Client: The target is Terminal repeat-encoded protein: MSQFFTYTVYHTETAKVVAKNLFDASLVHLINKMIEKDIVKDINLEYYMNTRGVVIDMSRLLDDIESQGVFLFKRKLHG

The starting nanobody is: QVQLVESGGGLVQPGRSLRLSCAASGYTISDEPMAWYRQAPGKQRELVASILGDNLERYADSVKGRFTISRDNGKNTVYLQMNSLKPEDTAVYYCNVVEDDYWGQGTQVTVSS

A model of the two together, with the target as the first chain:
């Protein structure tokens, strides 16, 4: 049985779920949308990606976003 | 079956304290985002306090400095310590598992002279 991770995203002030049980690619897509809409500020995804456009430093990316105090990301192991 | 059971409510005089408990069964609340809500008669249910992660507690402005949310993972229980109670705090208080939207049945708090 293979293990895998998912992410759930919370809005800290309202204690609401923004998105639930996301795989890595879906989470990156959501983050990119948030950046495009200026909901997440001062983040350039390229700094966390390899040359193929894959995020390789997810932990750092999420820590940097969380430091802004608006969102919390919870990773869950399955399997 | 997931159950959340709130307790610790009651009738108290203004200025007194109460500690509410929310015991979870069928669900492990360690590291889970948890919240307390309250609903007074004729009003909408409102967020009172949340604990979303280690050292990430949030409070409604009306209760800041008076209420404290905490948890005891060994007892699978979340608490709301309510100090300096006011008549405006009168409500049914509900415990909530944020991610899966589980709710308890509530516990009545009445603050009255």
């Amino acid at each position: 049985m293979s293990q895998f991770f998912t992410y759930t995203v919370y809005h800290t002030e309202t204690a609401k779920v923004v998105a639930k049980n996301l795989f890595d690619a879906s989470l990156v897509h959501l983050i990119n949308k948030m950046i495009e809409k200026d909901i997440v500020k001062d983040i350039n995804l390229e700094y966390y990606m390899n040359t193929r456009g894959v995020v390789i430093d997810m932990s750092r990316l999420l820590d940097d976003i969380e430091s802004q105090g608006v969102f919390l990301f919870k990773r869950k192991l399955h399997g | 079956q997931v159950q959340l059971v709130e307790s610790g409510g009651g009738l108290v005089q203004p200025g007194r304290s109460l500690r509410l408990s929310c015991a979870a069964s069928g669900y492990t609340i360690s590291d889970e985002p948890m919240a307390w809500y309250r609903q007074a008669p004729g009003k909408q249910r409102e967020l009172v306090a949340s604990i979303l992660g280690d050292n990430l507690e949030r409070y409604a402005d009306s209760v800041k400095g008076r209420f404290t949310i905490s948890r005891d993972n060994g007892k699978n229980t979340v608490y709301l310590q309510m100090n300096s109670l006011k008549p405006e705090d009168t409500a049914v208080y509900y415990c909530n598992v944020v991610e899966d939207d589980y709710w308890g049945q509530g516990t009545q708090v009445t603050v009255s002279s």

Consultant: Every structure and binding outcome here comes from computed predictions, not measurements.

Client: Numbering sequentially along each chain, does the nanobody mutation E99F do anything to binding at all?

Consultant: Yes, it weakens predicted binding. E99, in CDR3, hydrogen-bonds to target T8 and Y10, rests against target K20 and forms a salt bridge with target K76. With phenylalanine, the binder has no reliable placement, possibly because a ring without a polar group cannot replace those bonds.

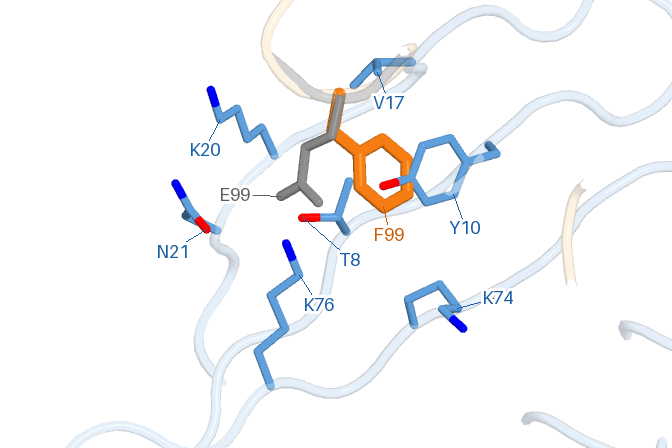
E99F overlaid on the earlier pose, with the old side chain gray, the new one orange, and target residues including T8, Y10 and K76 blue. These views use one predicted model apiece and draw its polar contacts as dashes; the text follows the consensus of the predictions, so the two can differ.

Client: Tell me what E32Y does to affinity for the target.

Consultant: It lowers predicted affinity. E32, in CDR1, also pairs with target K76, and the variant's binding position is uncertain. Losing the charge or accommodating a bulky ring could be responsible.

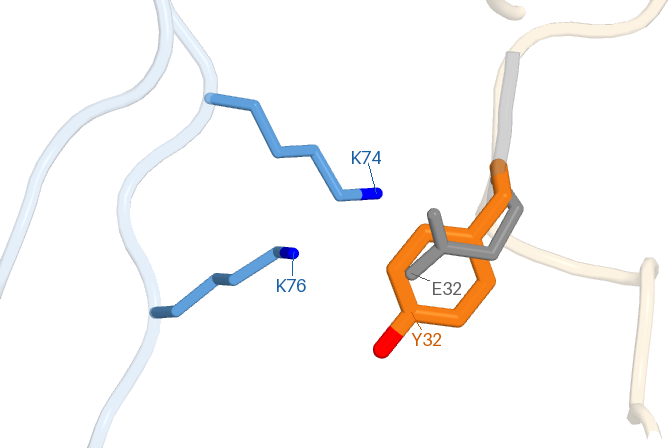
E32Y beside target K74 and K76.

Client: Would the D31S, P33R and R58Y variant hurt the binder's grip?

Consultant: Yes, it is expected to weaken binding. In CDR1, D31 has a backbone hydrogen bond to target K74 and P33 lies against target Y10. R58, in CDR2, only grazes target T12 and G69. No dependable complex emerges, and I cannot separate the three effects.

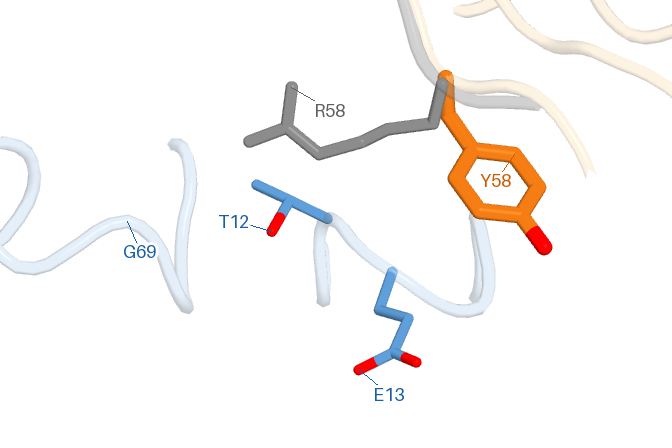
R58Y overlaid on the earlier pose, near target T12, E13 and G69.

Client: Does R58K do anything to binding?

Consultant: Yes, it strengthens predicted binding. Lysine settles against target T12, which arginine only brushed. It keeps the positive charge, and its smaller tip may fit this target loop more easily. This variant becomes the incumbent, the design that subsequent mutations build on.

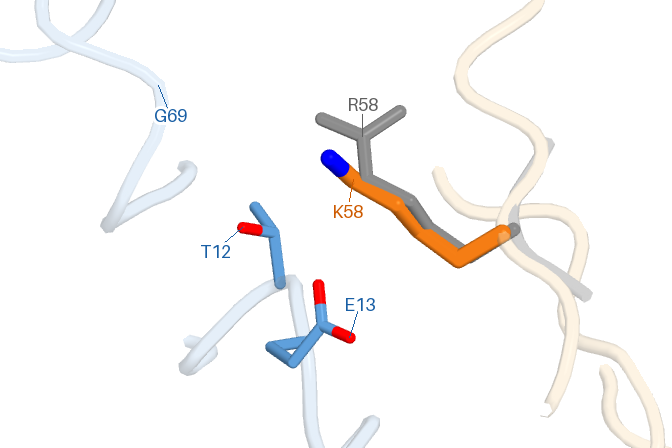
R58K with target T12, E13 and G69.

Client: What do L56S and E99Y together do to affinity?

Consultant: They lower predicted affinity sharply. In the incumbent, CDR2's L56 skims target T12, while E99 bonds to target T8, Y10, K20 and K76. The pair removes a hydrophobic side chain and a salt bridge, and the binder cannot be placed with confidence. Either mutation could be the cause.

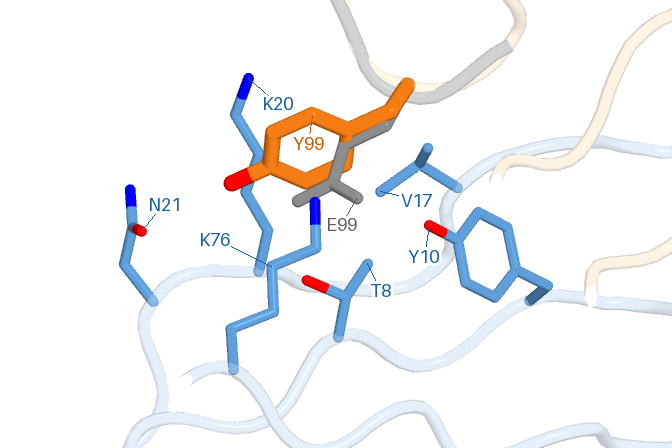
E99Y overlaid on the earlier pose, near target T8, Y10, K20 and K76.

Client: Would E57I hurt the grip on the target?

Consultant: No, it is predicted to improve it. Neither glutamate nor isoleucine at this CDR2 position keeps a steady contact with the target, so the contacts do not explain the gain. E57I joins the incumbent.

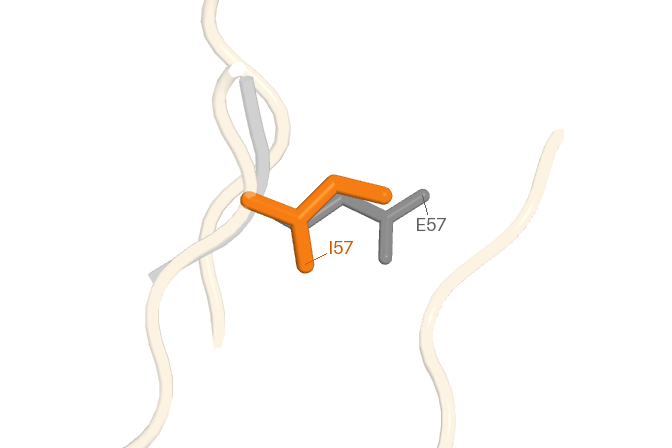
E57I, with no target residue close enough to draw.

Client: Do L52M and V98T together affect binding at all?

Consultant: Yes, they greatly weaken modelled binding. L52, in CDR2, sits against target T12 and A15, and V98, in CDR3, against target Y10. The variant finds no convincing fit. Methionine's flexibility or threonine's polarity might disturb these nonpolar contacts, but the trial isolates neither.

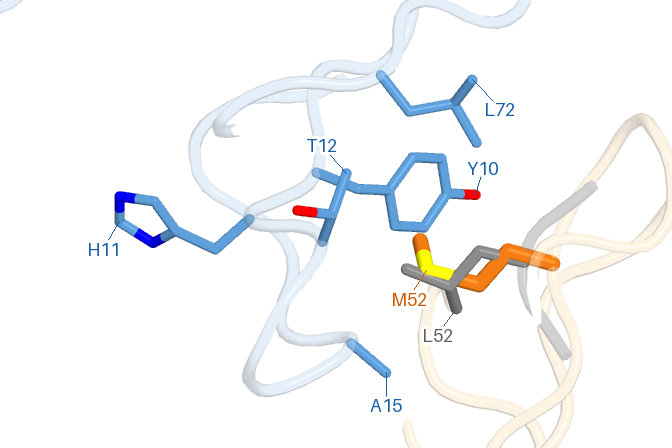
L52M among target Y10, T12, A15 and L72.

Client: Tell me what E32D with P33L does to affinity.

Consultant: It lowers computed affinity a great deal. The incumbent's E32 reaches target K76, and its P33 meets target Y10. Aspartate keeps the charge with less reach, while leucine adds bulk and frees the backbone. Either might unsettle CDR1, though there is no trustworthy structure to show it.

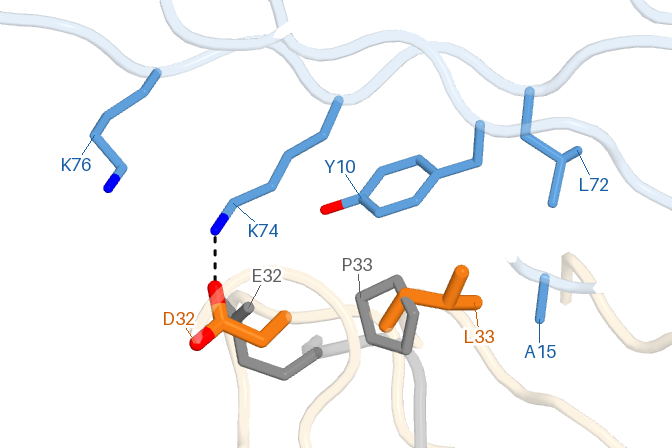
P33L and E32D near target Y10, K74 and K76.

Client: Would combining G53S, V98P and E99K hurt the grip?

Consultant: No, the predicted grip improves, and all three enter the incumbent. S53, in CDR2, brushes target K74, where glycine had no steady contact. P98 trades valine's packing against target Y10 for light touches on target Y10, A15 and V17. K99 gives up glutamate's side-chain hydrogen bonds and salt bridge, but still lies along target T8 and Y10 and keeps the backbone hydrogen bond to target K20.

Elsewhere, binder L52 gains a backbone hydrogen bond to target K74, and framework L47 loses contact with target A15. No single mutation can take the credit, but an acid at binder position 99 is evidently dispensable here.

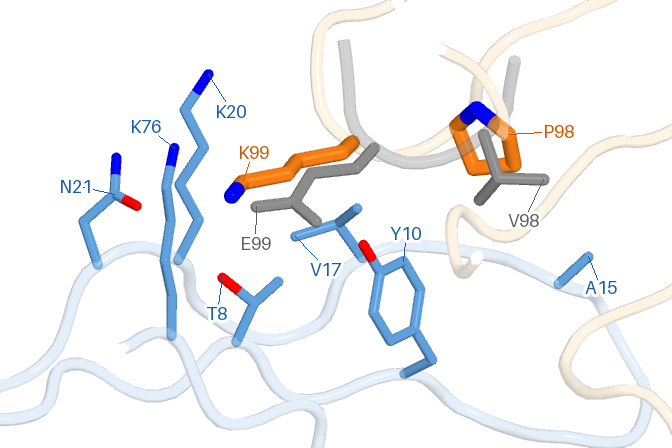
E99K and V98P with target T8, Y10, V17, K20 and K76.

Client: Does K58W do anything to binding?

Consultant: Yes, it weakens predicted binding severely. In the incumbent, K58 leans on target T12 and forms a salt bridge with target E13. Tryptophan leaves the binding arrangement unresolved, plausibly because a large neutral ring cannot supply that charge pairing.

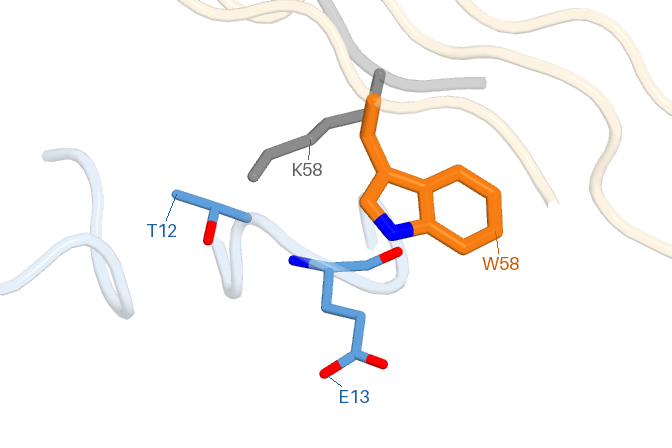
K58W beside target T12 and E13.

Client: What does K99Y do to affinity?

Consultant: It leaves predicted affinity about unchanged. Tyrosine keeps lysine's contact with target T8 and the backbone bond to target K20. It loses target Y10, but lies against target K20 and K76 and hydrogen-bonds to target N21. Both side chains offer a long body and a polar tip, which may be why they trade evenly. The incumbent keeps K99.

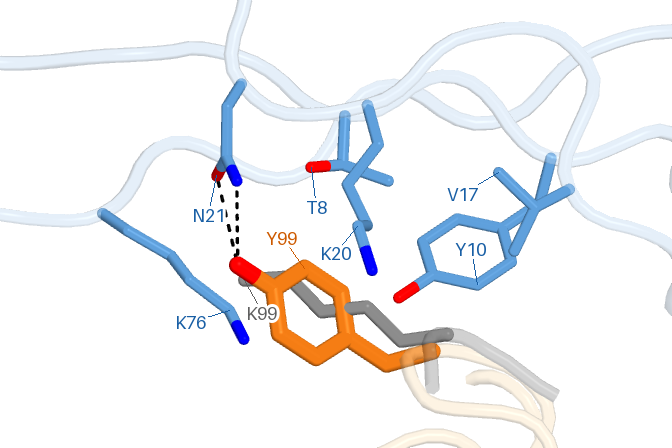
K99Y among target T8, Y10, K20, N21 and K76.

Client: Would the P33A and D54P variant hurt the grip?

Consultant: No, it is expected to tighten it, and the incumbent takes both. Binder P33 touched target Y10 and K74, whereas alanine retains only Y10. Position 54, in CDR2, has no steady contact before or after. Binder L47 regains target A15, and binder L52 picks up target Y10 as binder K99 loses it. This suggests a small reseating that either mutation could cause.

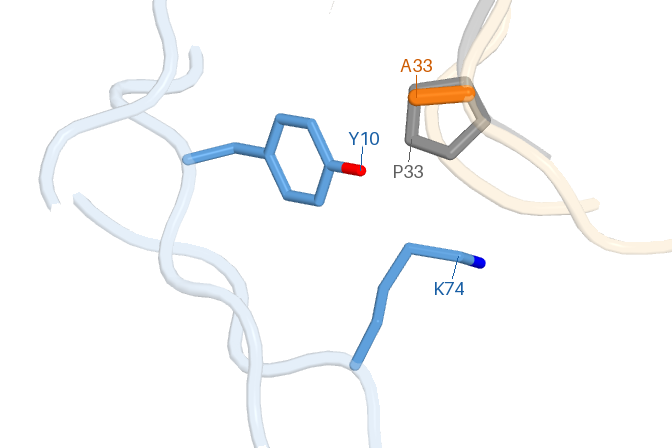
P33A beside target Y10 and K74.

Client: Do S50R, L52Y and P98A together do anything to binding?

Consultant: Yes, modelled binding becomes far weaker. In the incumbent, CDR2's S50 grazes target A15, L52 nestles among target Y10, T12 and A15, and P98 lightly meets target Y10, A15 and V17. The variant has no reliable placement. Two larger side chains might crowd this patch, or losing proline might loosen CDR3.

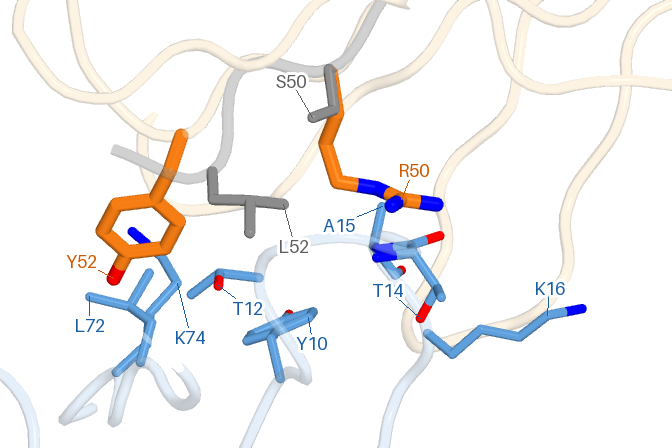
L52Y and S50R overlaid on the earlier pose, near target Y10, T12, T14 and A15.

Client: Tell me what L56G does to affinity.

Consultant: It lowers predicted affinity. Binder L56 now covers target T12 and L72, while glycine scarcely reaches L72. Binder L52 gains contact with target L72, but that apparently cannot replace the lost hydrophobic side chain.

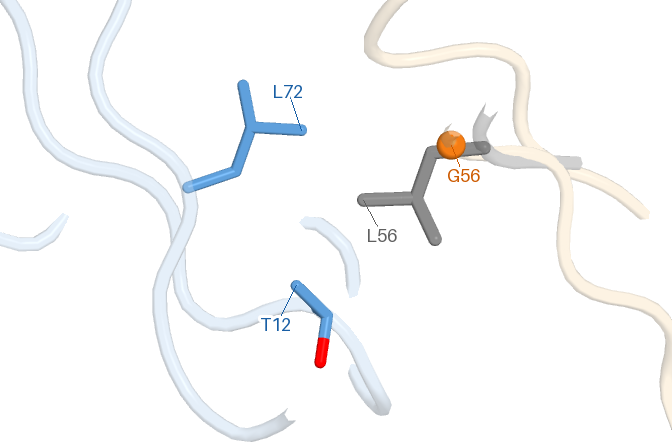
L56G with target T12 and L72.

Client: Would L52Y alone hurt the grip?

Consultant: No, predicted binding holds steady. Tyrosine keeps the packing against target Y10 and T12 and the backbone bond to target K74. It swaps packing against target A15 for L72 and hydrogen-bonds to the target backbone at T12 and A15. Binder K58 also takes over from L56 in touching target T12. So L52Y by itself does not account for the loss seen alongside S50R and P98A. The incumbent keeps leucine.

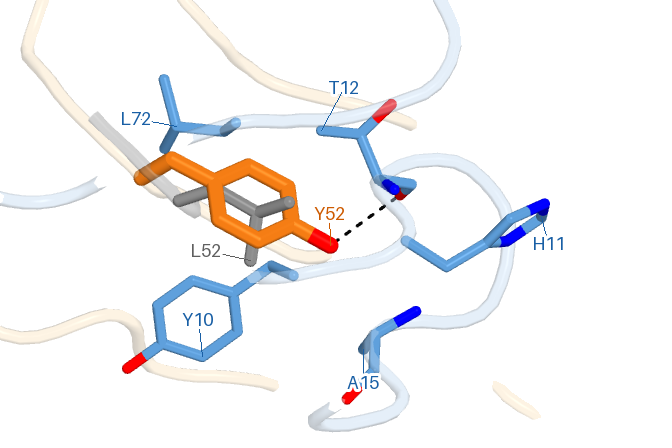
L52Y among target Y10, T12, A15 and L72.

Client: Does K99G do anything to binding at all?

Consultant: Yes, it weakens computed binding. The backbone bond to target K20 survives, but lysine's packing against target T8 and K20 and its hydrogen bond to target N21 disappear. Those contacts seem to outweigh any cost of holding a positive charge near target K76, though glycine's flexibility may also contribute.

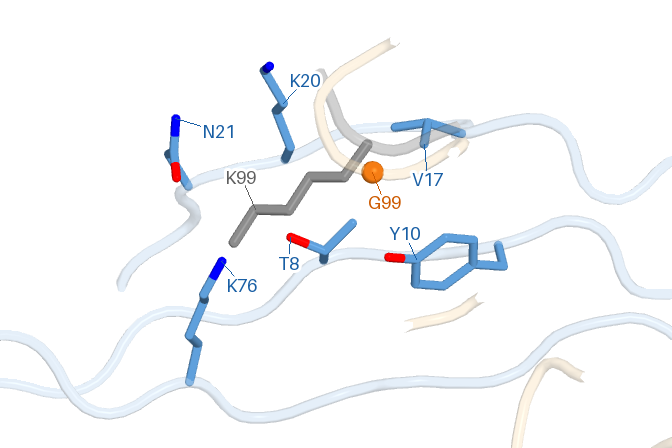
K99G near target T8, K20, N21 and K76.

Client: What does K58Y do to affinity?

Consultant: It lowers predicted affinity steeply. Tyrosine rests against target E13 but cannot form lysine's salt bridge with it, and binder L52 loses target Y10. Together with K58W, this suggests that the target loop favors a slim, positive partner over an aromatic ring.

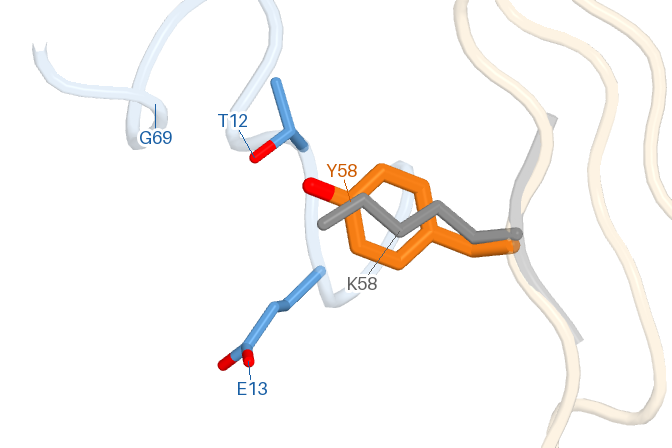
K58Y with target T12, E13 and G69.

Client: Would S53D with K99L hurt the grip?

Consultant: Yes, it is predicted to weaken binding. Binder D53 sits against target L72, where serine only brushed target L72 and K74. Binder L99 retains the packing against target T8 and K20 and the backbone bond, but loses the hydrogen bond to target N21. Binder E32 regains its salt bridge with target K76, which is evidently not enough. The cost could lie in the missing polar tip or in placing an acid against a hydrophobic residue.

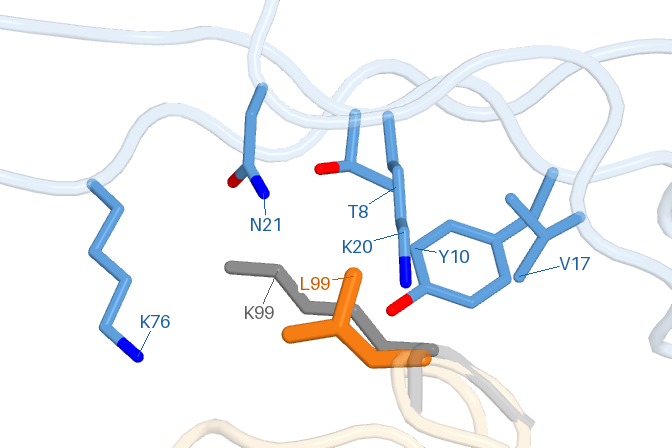
K99L near target T8, K20, N21 and K76.

Client: Which design comes out best overall?

Consultant: The incumbent carrying P33A, G53S, D54P, E57I, R58K, V98P and E99K. It is predicted to bind far better than the starting nanobody, with a confidently modelled interface. Its sequence is: QVQLVESGGGLVQPGRSLRLSCAASGYTISDEAMAWYRQAPGKQRELVASILSPNLIKYADSVKGRFTISRDNGKNTVYLQMNSLKPEDTAVYYCNVPKDDYWGQGTQVTVSS

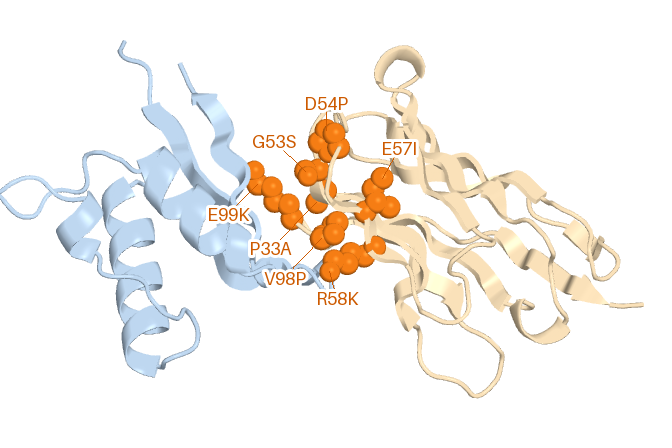
The whole final complex, with the target pale blue, the binder pale orange and side chains that differ from the start as orange spheres.

Client: What does this target want from a binder?

Consultant: The predictions favor nonpolar coverage of target Y10, T12, T14, A15 and L72, supplied by binder A33, L47, L52 and L56. Binder position 33 does well with compact alanine or proline, 52 accepts leucine or tyrosine, and 56 benefits from leucine's bulk.

Around that patch, they favor lysine at binder 58, opposite target E13. Binder 99 does best with a long, polar-tipped side chain, lysine or tyrosine in the later designs, that lies along target T8 and K20 and reaches target N21. The final model also pairs binder D100 with target K20 and has backbone hydrogen bonds from binder D31 and L52 to target K74, although no trial isolates their value.

The predictions argue against aromatic rings at binder 58, glycine at 56 or 99, and, at least in the starting design, tyrosine at 32 or phenylalanine at 99. Larger residues at binder 33 and 50 also deserve caution, but they appear only alongside other mutations, so their individual cost is uncertain.